The target is a putative bacterial pterin-4-alpha-carbinolamine dehydratase, or possibly one domain of it. The binding site spans a short helix, the face of a β-sheet and adjoining loops.

Target sequence: MTELAQQKCQPYQSGSSPITAEEITALQAKIPDWNLLEYEGIPRLQKLYKFANFQGAIAFTNAVGEAAEKEGHHPALLTEWGKVTVSWWTHDVGGLHQNDFIMAARTDDIYRQQNA

The binder is an antibody Fv, with this starting sequence: VH: DVQLQESGPSLVKPSQTLSLTCSVTGDSDSILQQSWIRKFPGNRLEYMGYVDVFDRRLYNPSLKSRISITRDTSKNQYYLDLNSVTTEDTATYYCANNNFEYWGQGTLVTVSA VL: DIVLTQSPATLSVTPGNSVSLSCRASQSLSIFRHWYQQKSHESPRLLIKYIITLASGIPSRFSGSGSGTDFTLSINSVETEDFGMYFCQQHSRKPLTFGGGTKLEIK

Predicted starting complex, target first:
């Protein structure tokens, strides 16, 4: 489990200060394969994961869903034959929060564990 | 790594539809958004729009109903259609992925009678 | 639309000297501000993303800074391979827009 994935998700409040360029840079360096993409004015962390079949993709989707429920912080998941696209953002701040980076790192760890 | 290559006509007549293809080789499944950008004579760049893995499309309002961006994942191809072109649409057209980490080589399209 | 005004339009420099290229936005922007290099007969190349972050494979002589409406690309000790066009770009507000470019040329 990566160091970022081990950090505890923190509560946030509506109206929290925007994440800074320095914070994004430091956090993204820990999850370098994730893409910071915008949709409808809202930045998101997105990554595509590959699998040998649909069964593996569904199992991964369910494992990420379990981690999301445990933290009360939920992603978008697009599951297709042999691939899953995961998107993290924080709805209440209309963008990114440190928790999104933590959950992205945990998503990477779930993938590694499933393919170990 | 991803390789992108634009293809299509180099000359289009006014009022016709400009149709271009972006062919993807390499790690094509890593494409989350596929964008089209054009560069006019005089070095002005204009973002045209994208299609993403959710089949969502975002178009520059300046191109409004003239533009269509589509994809065929079975062929790893992305398409640009620009309707009702004029000489002002003469430009070099590029496709680029995600956060523009990879760009195609560009294809010059001239709109002339 | 957000207008990005780049200055200067042309910058002549002797290799070895340092330069700064300026980009000013018509409104205050978030972190989605980037820099691209385009050499003659080549496609644009991402240099800096999110104001300060070097793209993969970009030499450390390039750096970025900015706040509010202004952001800057700095090149410490310009090399002959650095000559070409530089474009700033924003995606904090729709639509995505580019600056008009700065040409970096040998003095």
């Amino acid at each position: 489990m990566t160091e970022l994935a081990q950090q505890k998700c923190q509560p946030y409040q509506s109206g929290s200060s925007p994440i800074t360029a320095e914070e994004i840079t430091a956090l993204q360096a820990k999850i370098p394969d994730w893409n910071l993409l915008e949709y409808e004015g809202i930045p998101r962390l997105q990554k595509l994961y590959k699998f040998a079949n649909f069964q593996g993709a569904i199992a991964f989707t369910n494992a990420v869903g379990e981690a999301a429920e445990k933290e009360g912080h939920h992603p978008a998941l697009l599951t297709e034959w042999g691939k899953v696209t995961v998107s993290w953002w924080t709805h209440d701040v209309g963008g990114l929060h440190q928790n999104d980076f933590i959950m992205a790192a945990r998503t990477d760890d779930i993938y590694r564990q499933q393919n170990a | 790594d991803v390789q992108l290559q634009e293809s299509g006509p180099s000359l289009v007549k006014p009022s016709q539809t400009l149709s271009l293809t972006c062919s993807v080789t390499g790690d094509s499944d890593s494409i989350l958004q596929q964008s089209w950008i054009r560069k006019f004579p005089g070095n002005r760049l204009e973002y045209m729009g994208y299609v993403d893995v959710f089949d969502r499309r975002l178009y520059n309002p300046s191109l409004k109903s003239r533009i269509s961006i589509t994809r065929d994942t079975s062929k790893n191809q992305y398409y640009l259609d620009l309707n009702s072109v004029t000489t002002e649409d003469t430009a070099t057209y590029y496709c680029a992925n995600n956060n523009f980490e990879y760009w195609g080589q560009g294809t010059l399209v001239t709109v002339s009678a | 639309d957000i207008v990005l005004t780049q200055s200067p339009a042309t910058l002549s420099v002797t290799p070895g000297n340092s330069v700064s290229l300026s980009c000013r936005a018509s409104q205050s922007l978030s972190i989605f501000r980037h820099w691209y290099q385009q050499k003659s007969h080549e496609s644009p190349r991402l240099l800096i993303k999110y104001i300060i972050t070097l793209a993969s494979g970009i030499p450390s002589r390039f750096s970025g800074s900015g706040s509010g409406t202004d952001f800057t690309l700095s090149i410490n000790s310009v090399e002959t391979e650095d000559f070409g066009m530089y474009f700033c770009q924003q995606h904090s507000r729709k639509p995505l827009t580019f600056g008009g470019g700065t040409k970096l040329e040998i003095k």

Binder residues are marked HC (heavy chain) or LC (light chain), and unmarked residues belong to the target. Numbering is sequential along each chain. All structures and binding outcomes come from computation, and none is measured. Each design is built on, and compared with, the parent sequence, meaning the best so far.

As a variant of the parent sequence, the design with HC N98A, HC E101D and LC I52K is predicted to be a much weaker binder. In the parent, LC Ile52 rests against Ala21 and Glu22 of the helix, HC Asn98 grazes Asn35 and Leu37, and HC Glu101 has no consistent contact. Lysine may suit the helix less than a branched hydrocarbon does, but the mutant cannot be placed reliably, and the cause stays open.

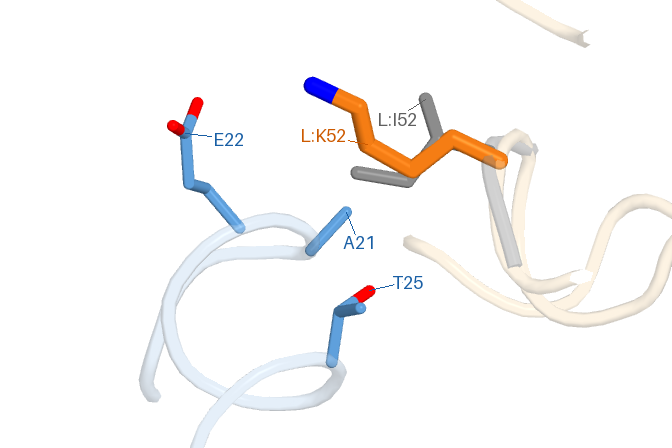
LC I52K near Ala21, Glu22 and Thr25, with the old side chain gray, the new one orange and target residues blue. Only one of the repeated predictions is pictured each time, with dashes for its possible hydrogen bonds; only those that persist from model to model count as bonds in the text.

The combination of HC D27F, HC N99S and LC I51V, compared with the parent sequence, is predicted to reduce affinity sharply. Phenylalanine cannot reproduce the salt bridge from HC Asp27 to Lys50. Serine may fall short of the Leu36 backbone, to which HC Asn99 hydrogen-bonds, and LC position 51 loses a carbon beside Ala21. No dependable model of the complex emerges to separate these effects.

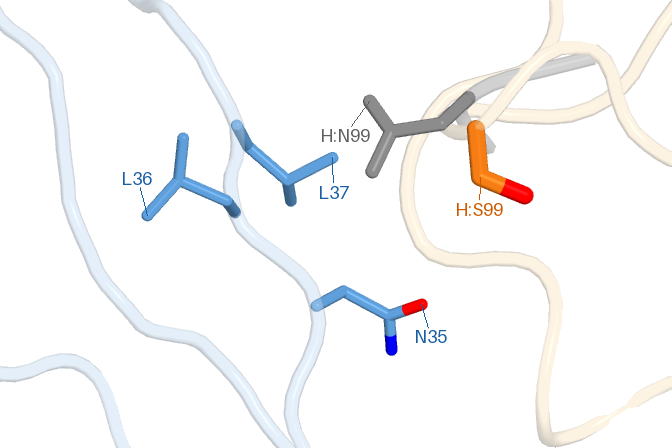
HC N99S near Asn35, Leu36 and Leu37.

Relative to the parent sequence, HC F54W is predicted to favor complex formation. The phenylalanine in CDR-H2 contacts Leu78, whereas tryptophan spreads over Gln46, Leu78, Thr85 and Ser87, and neighboring HC Val53 now meets Leu78 too. The larger ring probably buries more of the sheet's face. This mutation is carried forward.

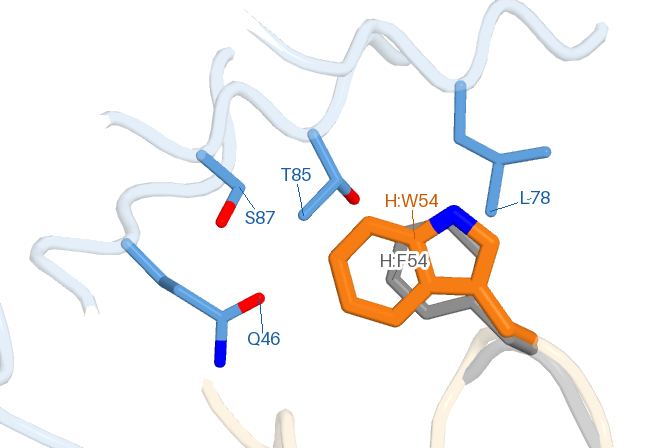
HC F54W with Gln46, Leu78, Thr85 and Ser87.

Grafting HC L32T and LC I51V onto the parent sequence greatly loosens its modelled grip on the target. HC Leu32 of CDR-H1 lies against Asn35, Leu37 and Gln46, a patch that the shorter, more polar threonine may cover poorly. However, the binding geometry is uncertain, and the trimmed side chain beside Ala21 could also contribute.

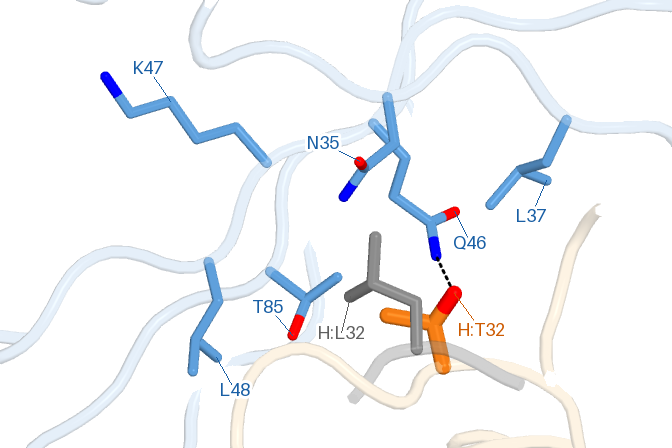
HC L32T amid Asn35, Leu37, Gln46, Lys47, Leu48 and Thr85.

Incorporating HC R56Y and LC T53G is expected to reduce affinity. HC Arg56 leans on Tyr39 but sits near the like-charged Arg44. Tyrosine removes that charge, yet finds no lasting contact of its own. Glycine at LC position 53 gives up the hydrogen bond to Thr25. Together these losses appear to outweigh a new hydrogen bond from HC Asn98 to Asn35.

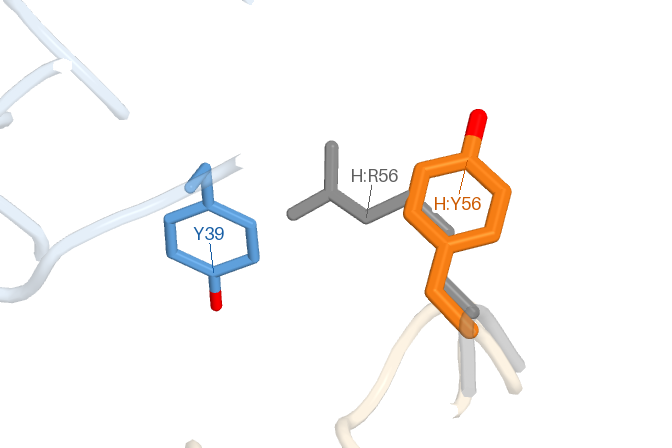
HC R56Y beside Tyr39.

The variant bearing HC E101K, LC F32L and LC H91R is a weaker predicted binder than the parent sequence. LC Arg91 replaces the histidine's hydrogen bond to Glu38 with a salt bridge. LC Leu32 keeps the phenylalanine's contacts with Glu38 and Pro43 but loses Leu36, and HC Lys101 drops a marginal contact with Asn35. The new charge pair is evidently not enough in this combination.

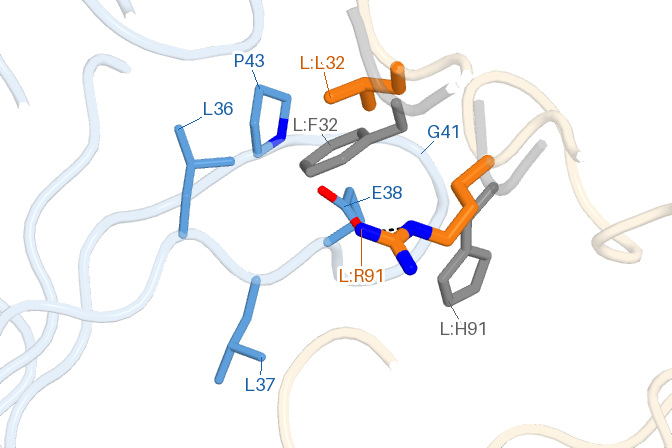
LC F32L and LC H91R with Leu36, Leu37, Glu38, Gly41 and Pro43.

Compared with the parent sequence, HC Q33W is predicted to reduce affinity severely. HC Gln33 hydrogen-bonds to the backbone of Glu38, a job suited to a slender, flexible amide. The tryptophan mutant has no credible docked arrangement, suggesting that the rigid ring both breaks this bond and crowds the strand.

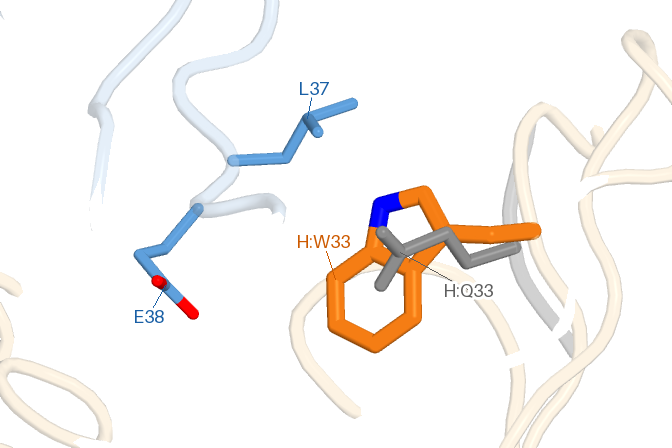
HC Q33W beside Leu37 and Glu38.

Relative to the parent sequence, pairing LC F32T with LC I52L is predicted to favor complex formation. LC Leu52 retains Ala21 and Glu22 and extends along the helix to Thr25. LC Thr32 keeps Glu38 and Pro43 but releases Leu36. Elsewhere, LC His34 gains a hydrogen bond to Glu38, HC Leu58 meets Glu40 and HC Asn98 meets Leu37, while LC Tyr50 loses its bond to the Leu36 backbone. The benefit may reflect this wider resettling, and both mutations enter the parent sequence.

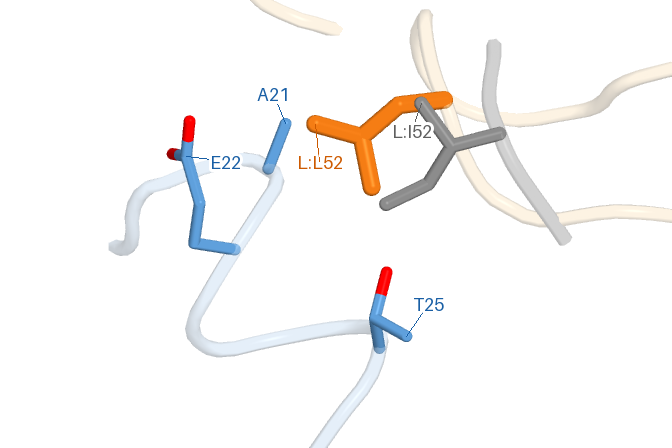
LC I52L with Ala21, Glu22 and Thr25.

Grafting HC D52E, HC L58Y and LC I51V onto the parent sequence improves its computed grip. The longer HC Glu52 settles against Tyr39, which aspartate only brushed. HC Tyr58 maintains the contact with Glu40, and LC Val51 that with Ala21. LC His91 also reaches Glu40, HC Trp54 exchanges Gln46 for Ala76 and Leu77, and HC Arg56 leaves Tyr39. All three mutations are retained, with the credit undivided. Valine is thus tolerated here, which casts suspicion on its partner mutations in the earlier designs.

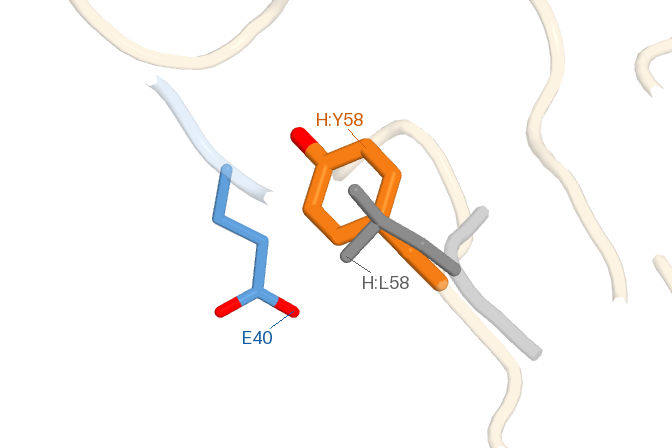
HC L58Y beside Glu40.

Incorporating LC K94S is expected to leave affinity essentially unaltered. LC Lys94 of CDR-L3 forms a salt bridge with Glu40, and serine still touches that residue without the charge pair. Such bridges often add little when water competes for both partners, which may be the case here. The parent keeps its lysine.

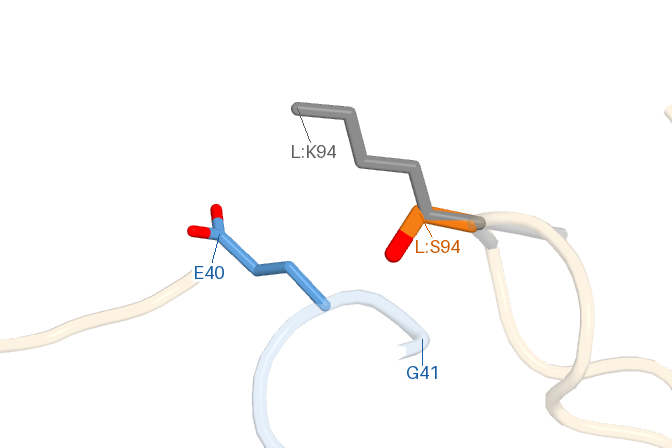
LC K94S near Glu40 and Gly41.

As a variant of the parent sequence, the LC S92G and LC K94S double mutant is a weaker predicted binder. LC Ser92 only skims Gly41, but after mutation neither position holds a steady contact. HC Tyr58 also leaves Glu40, although LC Tyr50 regains the Leu36 backbone. Since LC K94S alone is neutral, the glycine is implicated, alone or through the pairing, perhaps by making CDR-L3 more mobile.

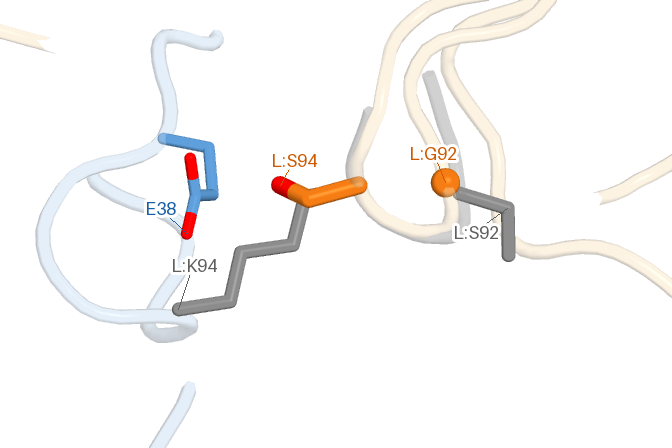
LC K94S and LC S92G, with Glu38 drawn and the old binder superimposed on the new pose.

LC H91G, compared with the parent sequence, is predicted to lower affinity greatly. LC His91 hydrogen-bonds to Glu38 and the Gly41 backbone while nestling against Glu38, Glu40 and Gly41. Glycine leaves only faint contact with Glu38 and Gly41. The imidazole seems to supply both shape and polar partners for this loop, and small shifts around HC Trp54 and HC Asn99 do not compensate.

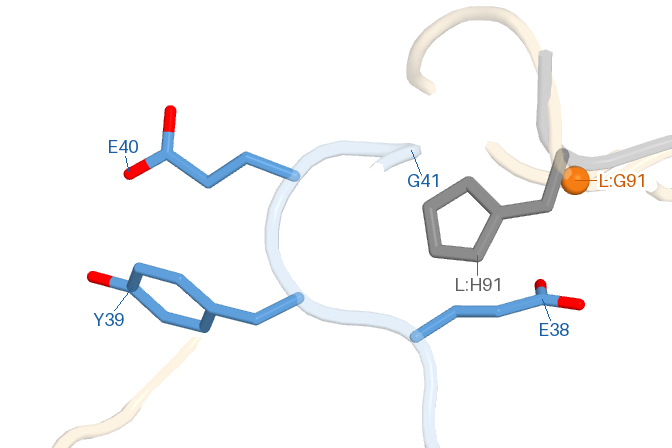
LC H91G with Glu38, Tyr39, Glu40 and Gly41.

Relative to the parent sequence, LC H91G together with LC K94S is predicted to disfavor complex formation. The histidine's hydrogen bonds and the lysine's salt bridge both disappear, leaving these positions at the fringe of the Glu40 loop. The heavy chain gains contacts with Leu37, Thr85 and Ser87, but these do not clearly explain why the penalty is milder than for LC H91G alone.

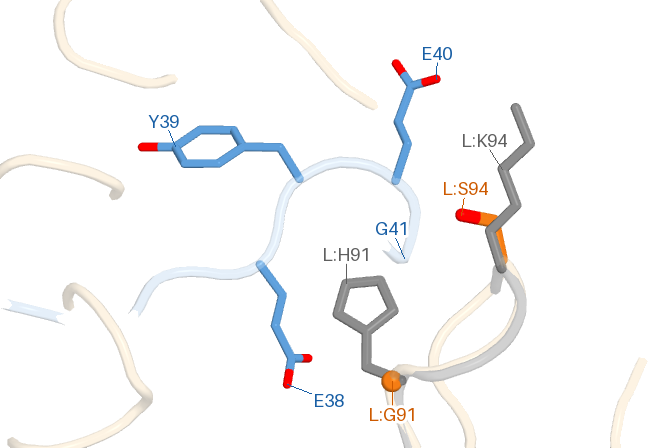
LC H91G and LC K94S with Glu38, Tyr39, Glu40 and Gly41.

Grafting HC D29W, HC N98M and LC H34R onto the parent sequence drastically loosens its predicted grip. HC Asp29 lies against Leu48 and forms salt bridges with Lys50 and Lys83, which tryptophan cannot do. HC Asn98 touches Leu37 and LC His34 hydrogen-bonds to Glu38, and their longer replacements may not fit. Without a trustworthy structure, no single mutation can be blamed.

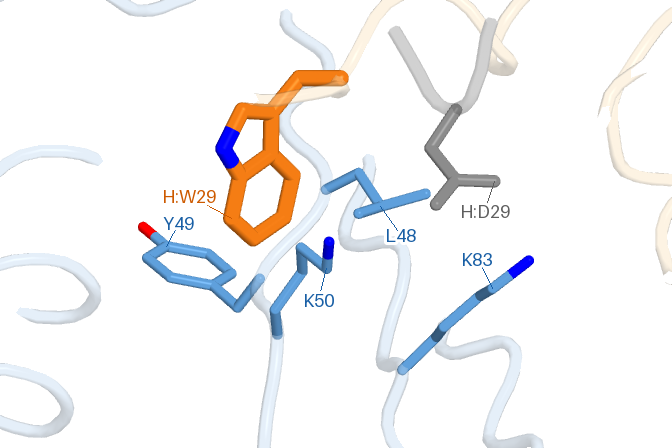
HC D29W near Leu48, Tyr49, Lys50 and Lys83.

Incorporating HC N99G and LC H91G is expected to reduce affinity. HC position 99 is only marginally in contact with Leu36 and Leu37, before and after. LC Gly91 again forfeits the histidine's hydrogen bonds, while HC Tyr58 slips from Glu40 and LC Ile31 from Ala21. The missing histidine is the likely cause, though the contacts do not show why it costs less here than on its own.

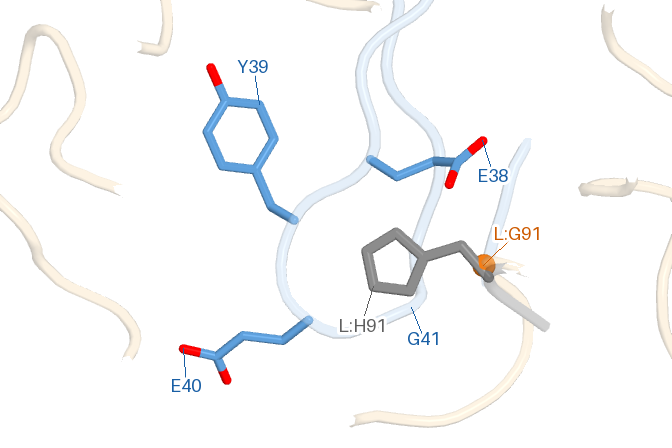
LC H91G near Glu38, Tyr39, Glu40 and Gly41.

The HC Y58I variant is a weaker predicted binder than the parent sequence. Both side chains contact Glu40, and HC Asn99 even gains Leu37, so the contacts alone do not account for the decline. A broad ring with a polar tip may suit the glutamate better than an aliphatic side chain does.

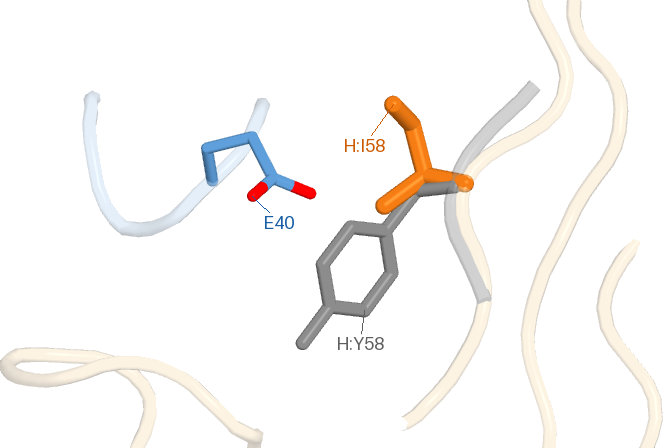
HC Y58I beside Glu40.

Compared with the parent sequence, LC L96P is predicted to reduce affinity markedly. Neither residue engages the target consistently, yet HC Gln33 loses its hydrogen bond to the Glu38 backbone and HC Tyr58 parts from Glu40. LC Tyr50 recovers its bond to the Leu36 backbone. Proline probably acts indirectly, by reshaping CDR-L3 where it typically meets the heavy chain.

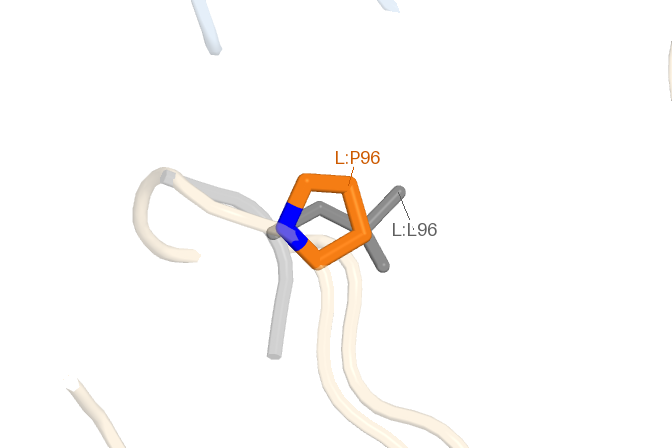
LC L96P, with no target residue near enough to be drawn.

The best design overall carries HC D52E, F54W and L58Y with LC F32T, I51V and I52L. Its interface is modelled with confidence, and it is predicted to bind far better than the starting design.

Final sequence: VH: DVQLQESGPSLVKPSQTLSLTCSVTGDSDSILQQSWIRKFPGNRLEYMGYVEVWDRRYYNPSLKSRISITRDTSKNQYYLDLNSVTTEDTATYYCANNNFEYWGQGTLVTVSA VL: DIVLTQSPATLSVTPGNSVSLSCRASQSLSITRHWYQQKSHESPRLLIKYVLTLASGIPSRFSGSGSGTDFTLSINSVETEDFGMYFCQQHSRKPLTFGGGTKLEIK

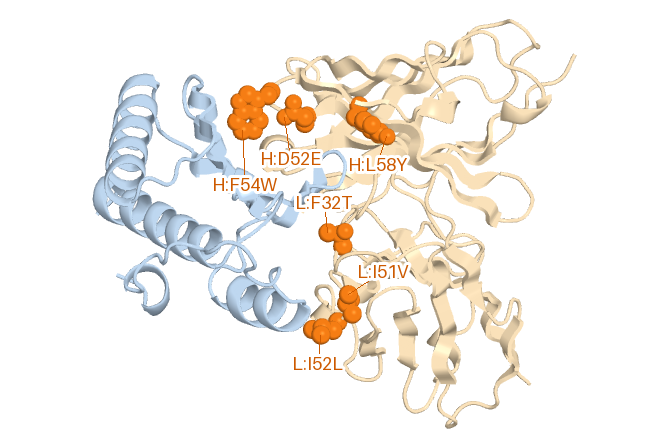
The final complex, with the target pale blue, the binder pale orange and side chains that differ from the start shown as orange spheres.

For this target, the predictions favor a large aromatic at HC position 54, covering the sheet around Leu78, and well-fitted polar groups along the stretch from Glu38 to Gly41. Single mutations support HC Trp54, HC Gln33 at the Glu38 backbone, LC His91 at Glu38 and Gly41, and HC Tyr58 at Glu40. The positive charge at LC position 94 appears dispensable.

Less direct evidence, from combined mutations, favors acidic residues at HC positions 27 and 29 facing Lys50 and Lys83, leucine at HC position 32 against Leu37, and glutamate at HC position 52 against Tyr39. It likewise favors threonine and histidine at LC positions 32 and 34 near Glu38, and aliphatic residues at LC positions 51 and 52 along the helix, with LC Thr53 bonding to Thr25. The predictions argue against a bulky ring at HC position 33, isoleucine at HC position 58, glycine at LC position 91 and probably 92, and proline at LC position 96.